# Substitutions in a minibinder against a HEAT repeat protein

The target is a HEAT repeat domain-containing protein from Candidatus Marinimicrobia.

Target sequence, possibly a single domain: MKRRTVTKAILTLLAVGMITGAVYPYAAEKHETIWLIKTLRSENLGMRVSTAQILAQNGEQKALKPLIRMLKKDVNDFARFSAAVALAQLGNINALDALKFSGRYDRNENVRSMAEDAIFEIKRSEVILALN

Starting binder sequence: MSEAEEERLLFEAMKVVLRAKFRAGASLEEAIRALQEILIEKGLEPYPYVVRALARNVRRAERRRRA

All structures and effects reported here are predictions from a structural model, plausible but untested by experiment.

## The binder's loop and the start of helix 3

The first design makes the substitution Y49->R in binder helix 3, where the tyrosine rests against target Q89 and has a backbone hydrogen bond with target Q53. The predicted effect is positive, and this design becomes the parent, the best so far and the basis for further substitutions. The binder shifts, and the arginine both touches and hydrogen-bonds to target Q89. A flexible polar side chain may suit this glutamine-lined patch better than an aromatic ring.

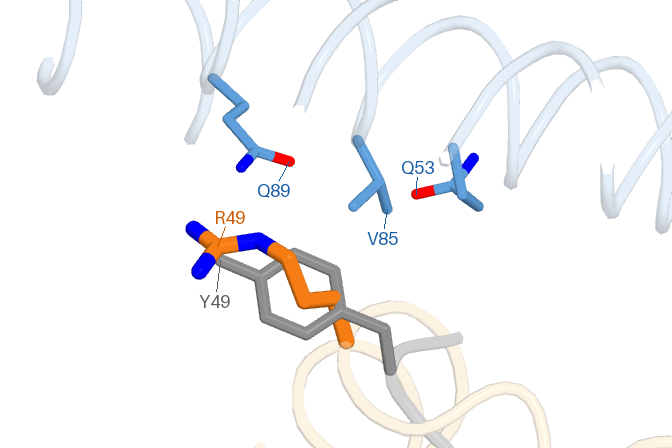
Y49->R near target Q53, V85 and Q89, with the old side chain gray, the new one orange and target residues blue. Here and below, any dashes link polar atoms that lie close in one sampled model; only those that persist from model to model count as bonds in the text.

In the binder's loop, Y47->F removes the hydroxyl from a ring lying against target V49 and F78. This is expected to hurt, so the tyrosine stays. The binder moves, but phenylalanine meets the same two residues, leaving the loss unexplained by contacts.

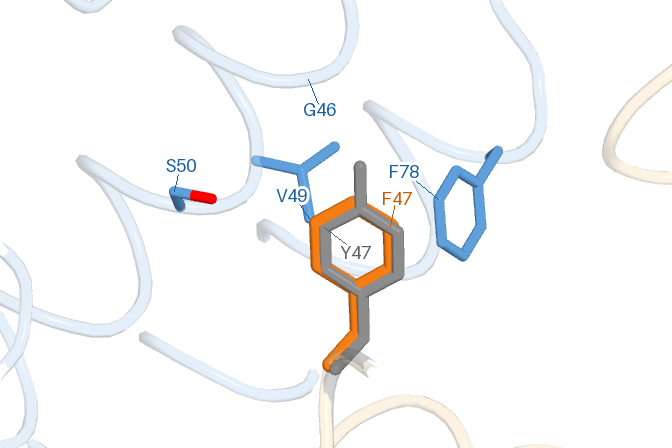
Y47->F near target V49, S50 and F78, with the old binder laid onto the new pose.

## Binder helix 1

E7->K reverses the charge of a binder residue that touches target L45 and has a backbone hydrogen bond with target N76. The predicted effect is strongly negative. The binder can no longer be placed reliably, which may mean that this site disfavors a positive charge or needs a negative one.

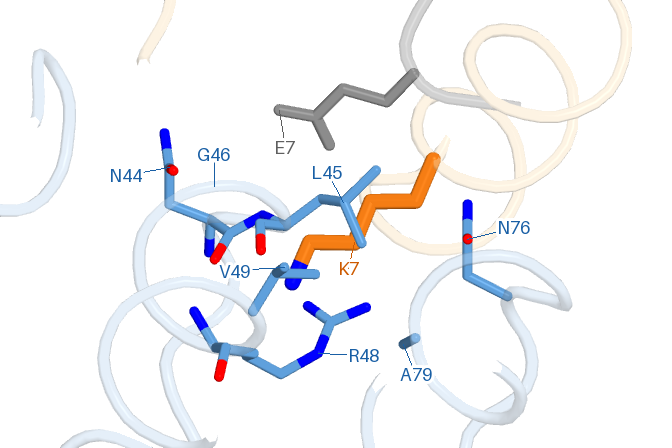
E7->K laid onto the parent's pose, near target L45, R48 and N76.

E7->A instead trims the same glutamate, beside target L45 and N76, to a methyl group. It too is expected to hurt badly, again leaving the binding mode uncertain. Since alanine adds no charge, loss of the acidic side chain is a plausible cause of both results.

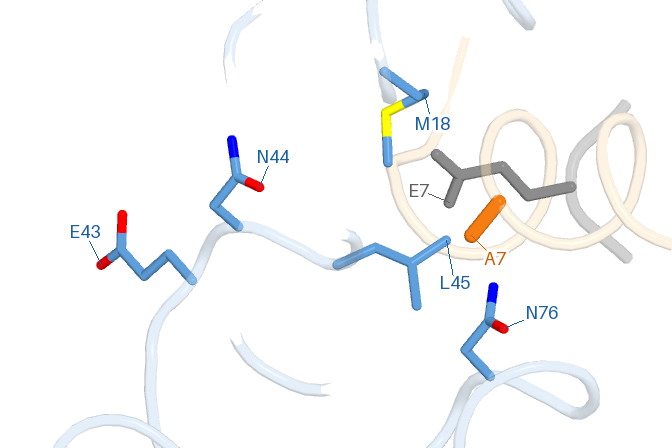
E7->A near target N44, L45 and N76.

With E7->D, the side chain facing target L45 and N76 keeps its carboxylate and becomes one carbon shorter. The substitution is expected to help and is carried forward. Aspartate preserves both contacts while the binder settles differently. The series suggests a preference for an acid, although the contacts do not show why the shorter one does better.

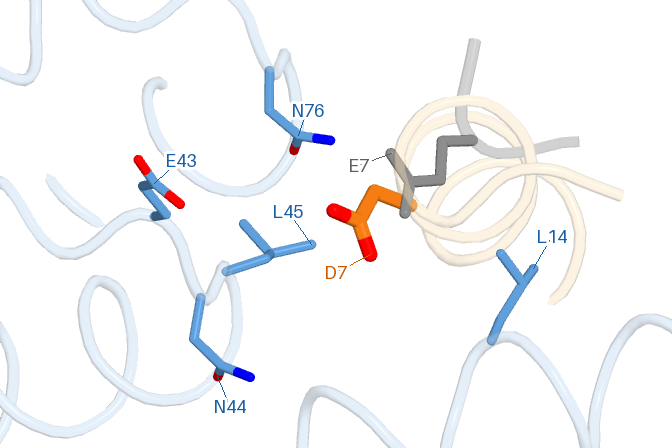
E7->D near target E43, N44, L45 and N76.

Further along the helix, K15->L replaces a lysine that lies against target N110 and hydrogen-bonds to it. The predicted effect is positive, and L15 joins the parent. Leucine keeps the packing without the bond, so nonpolar contact from a less flexible side chain may be what counts here.

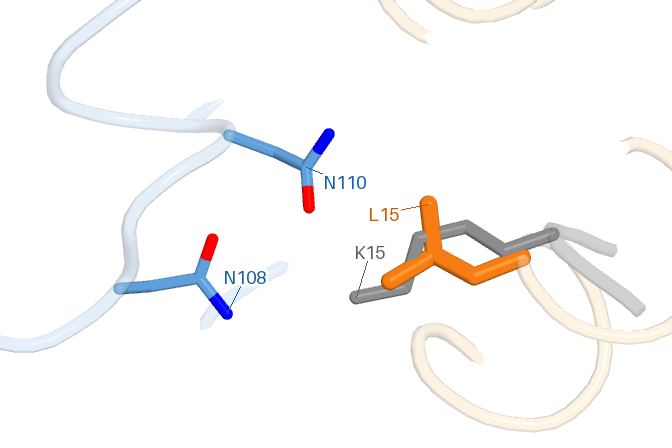
K15->L beside target N108 and N110.

## From the binder's loop along helix 3

Y47->F is now made in the updated parent, whose tyrosine still sits against target V49 and F78. Once more the predicted effect is negative. Phenylalanine keeps those neighbors and adds target S50, and binder L39 reaches target F78. These added contacts do not account for the decline.

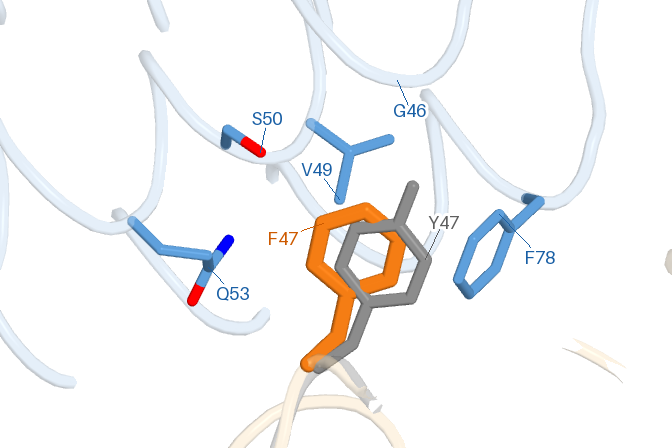
Y47->F among target V49, S50, Q53 and F78.

R49->W puts a large aromatic ring in place of the arginine, which in this parent touches target V85 and Q89 and hydrogen-bonds to the latter. This is expected to hurt considerably. Tryptophan leaves both partners for target Q57, while binder Y47 picks up target G46. As with the original tyrosine, a bulky ring seems to fit poorly beside target Q89.

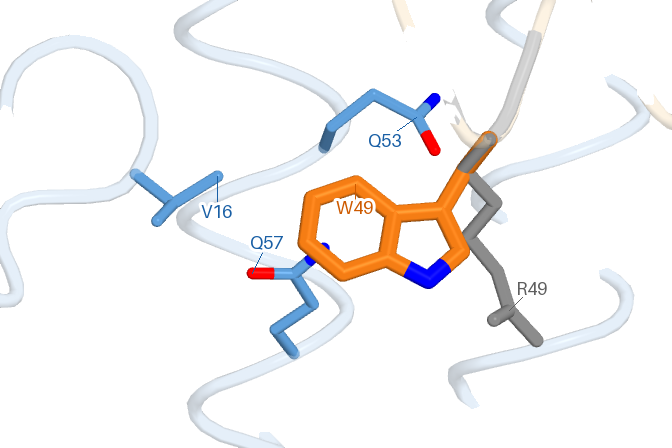
R49->W near target V16, Q53 and Q57, with the old binder laid onto the new pose.

The next design combines E3->Q, L44->Q, Y47->L and V50->S. Binder E3 only grazes target N44, and L44 has no consistent partner. Binder Y47 covers target V49 and F78, and binder V50 nestles among target Q53, F78, F81 and S82. The predicted effect is strongly negative, with no dependable placement of the binder. Reduced hydrophobic cover of target F78 and F81 is a likely cause, but no single substitution can be blamed.

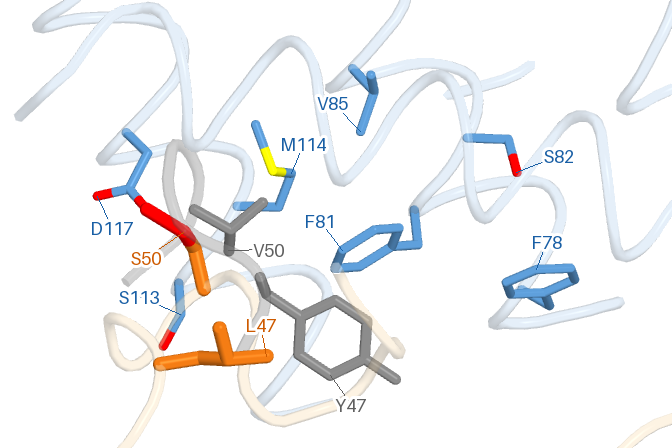
V50->S and Y47->L, shown with target F78, F81, S82 and V85.

In helix 3, N57->H exchanges an amide that hydrogen-bonds to target N110 and S113 for an imidazole ring. A large negative effect is predicted. Histidine bonds to target S113 and D117 and touches target M114, while binder Y47 and V50 gain contact with target S50 and V85, respectively. The bond to target N110 is lost, however, and the new contacts apparently cannot replace it.

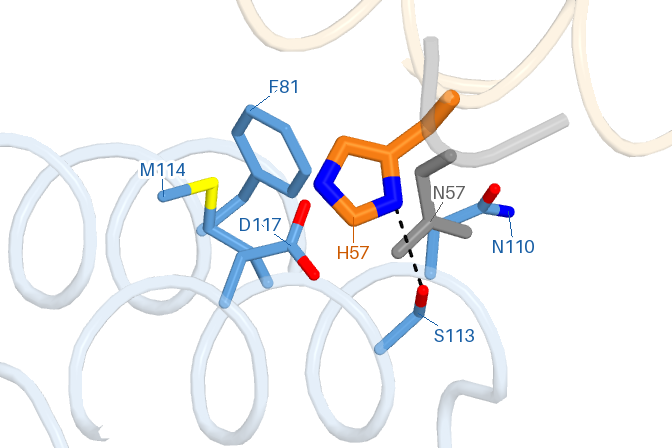
N57->H among target N110, S113, M114 and D117.

Another design brings together V17->T, Y47->F, R59->E and A61->R. Of the original binder residues, only Y47 is in steady contact, with target V49 and F78. The combination is expected to help, and all four substitutions pass into the parent. Binder R61 forms a salt bridge with target E109, F47 adds target S50, and binder L39 meets target F78. Binder T17 and E59 make no lasting contact. Because Y47->F alone is unfavorable, the salt bridge is an attractive explanation, but no design isolates it.

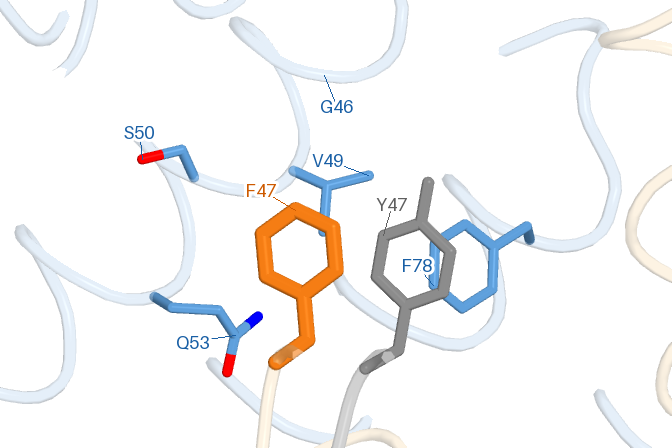
Y47->F in the combined design, near target V49, S50 and F78.

N57->F places a nonpolar ring where the binder's asparagine links target N110 and S113. It is expected to hurt greatly, and N57 is retained. Phenylalanine touches both residues but cannot hydrogen-bond through its side chain, and a new bond from binder R61 to target N110 does not compensate. Together with the histidine result, this points to a need for a compact polar group that bonds to both.

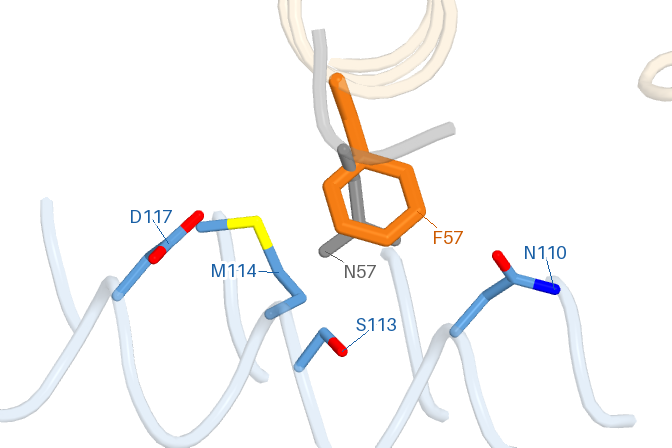
N57->F beside target N110, S113, M114 and D117.

## Target F78, F81 and their surroundings

E3->M, M14->W, K42->R and A53->F are made together. In the parent, E3 forms a salt bridge with target R3, which binder K42 just brushes, while binder M14 lies on target F78 and binder A53 on target F81. The predicted effect is sharply negative, and no reliable complex emerges. The two larger rings may crowd the target's phenylalanines, and the salt bridge is forfeited, but these causes cannot be separated.

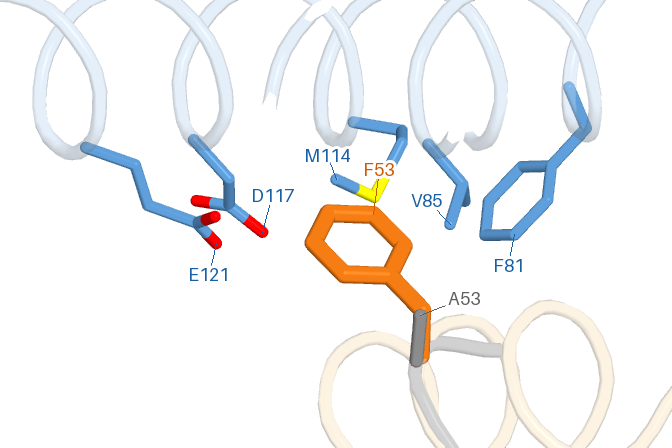
A53->F laid onto the parent's pose, near target F81, V85 and M114.

F11->L alters the helix 1 residue that spans target D77, F78, F81, N108 and N110. The substitution is expected to hurt severely. The binder's position becomes uncertain, suggesting that hydrophobicity alone is insufficient and that the broad, flat ring is needed to fill this site.

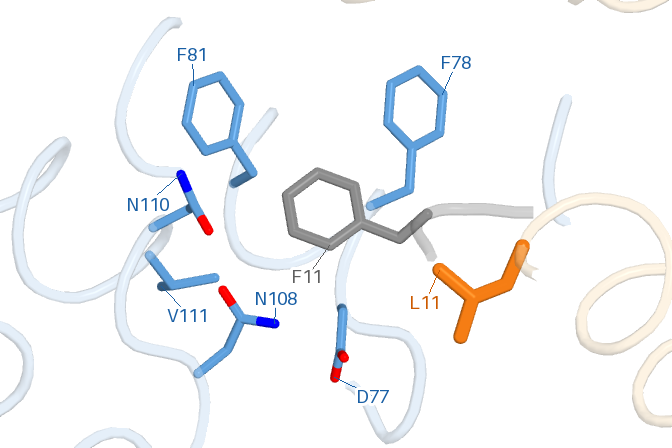
F11->L laid onto the parent's pose, among target D77, F78, F81 and N110.

F11->K puts a flexible, positively charged chain in place of that same ring, next to target D77, F78 and F81. Here too the predicted effect is strongly negative, without a well-defined complex. Any attraction to target D77 seems unable to offset the lost aromatic packing.

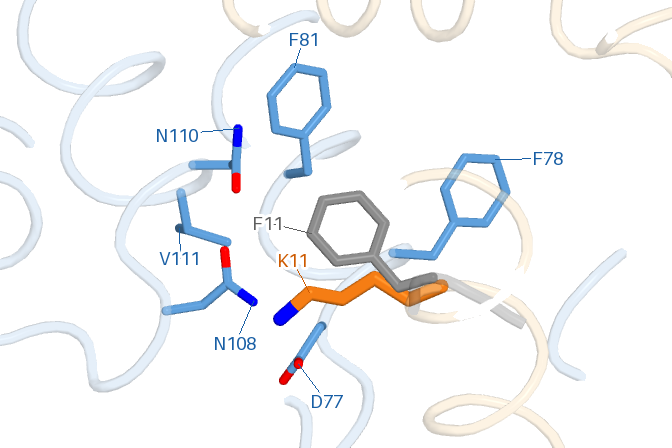
K11 of the F11->K variant, laid onto the parent's pose near target D77, F78 and F81.

On helix 3, L54->Y enlarges a binder residue that leans on target F81. This is expected to hurt substantially, and the leucine is kept. No trustworthy arrangement is found, perhaps because the longer, rigid ring and its hydroxyl cannot be accommodated in a close hydrophobic contact.

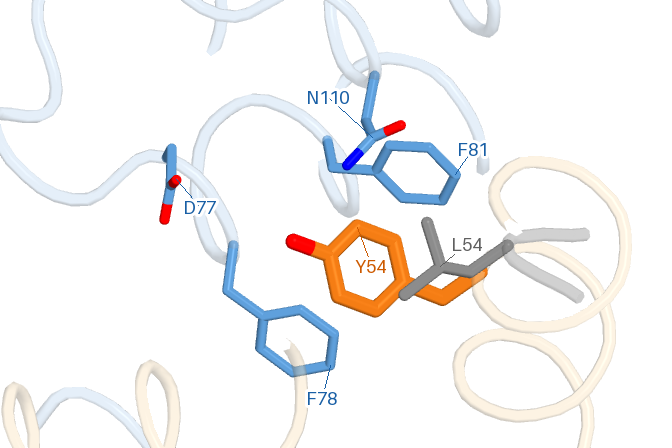
L54->Y near target D77, F78, F81 and N110.

R49->T shortens the binder side chain that touches target V85 and hydrogen-bonds to target Q89. The predicted effect is roughly neutral, and the parent keeps its arginine. Threonine only skims target Q53, V85 and Q89. The hydrogen bond therefore looks dispensable, and the earlier gain from Y49->R may owe more to removing the ring.

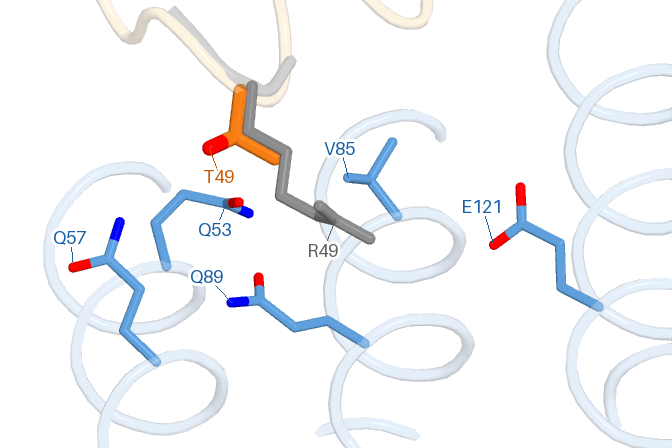
R49->T near target Q53, V85 and Q89.

A further design combines E3->H, D7->E, F11->D and V50->H. Binder E3 and D7 both form salt bridges with target R3, and D7 also contacts target L45 and N76. Binder F11 and V50 each press against target F78, F81 and their neighbors. The predicted effect is strongly negative, and the binding mode is unresolved. Placing a carboxylate at position 11, close to target D77, is a plausible cause given the other F11 results, although any of the four may contribute.

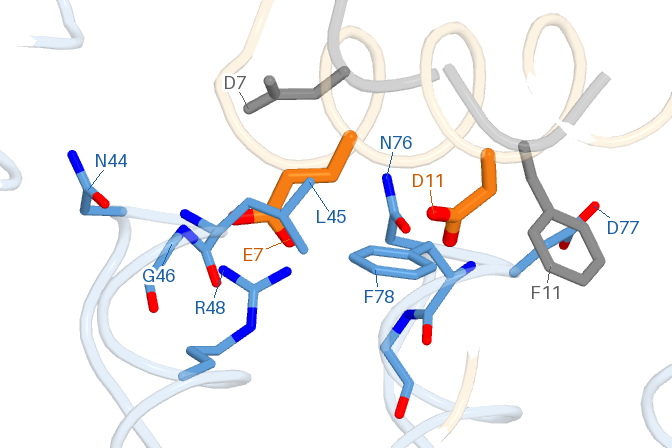
F11->D and D7->E laid onto the parent's pose, near target L45, N76, D77 and F78.

## The whole interface

The best design overall carries E7->D, K15->L, V17->T, Y47->F, Y49->R, R59->E and A61->R. Their combined predicted effect relative to the start is strongly positive, and the interface is modelled with confidence.

Final binder sequence: MSEAEEDRLLFEAMLVTLRAKFRAGASLEEAIRALQEILIEKGLEPFPRVVRALARNVERRERRRRA

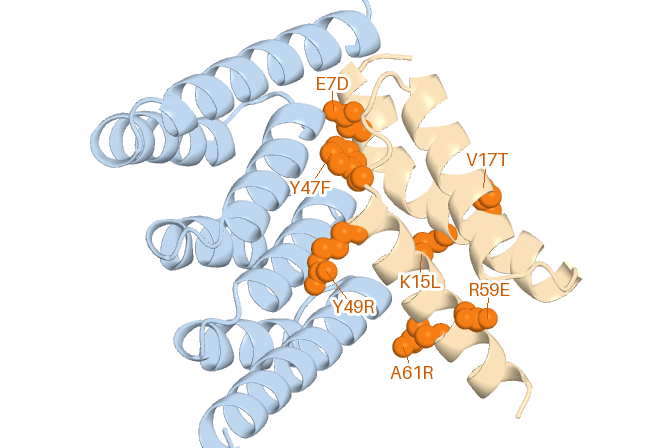
The final complex, with the target pale blue, the binder pale orange and side chains that differ from the start as orange spheres.

The predictions favor a binder that surrounds target F78 and F81 with closely fitted hydrophobic side chains. Phenylalanine is preferred at binder position 11 and leucine at 54, supported by L10, M14, L39 and an aromatic residue at 47, where tyrosine beats phenylalanine when compared alone. The small binder residues V50 and A53 also appear worth keeping, though that evidence comes only from combined substitutions.

Around this core, the predictions favor aspartate at binder position 7, near target R3, L45 and N76, leucine at 15 against target N110, and asparagine at 57 to bridge target N110 and S113. Binder E3, R60 and R61 complement the charges of target R3, D117 and E109, respectively, although their separate contributions are untested. Position 49 accepts either arginine or threonine. The changes to avoid are removing the acid at 7, replacing the ring at 11, and introducing rings at 49, 54 or 57, even where they create new contacts.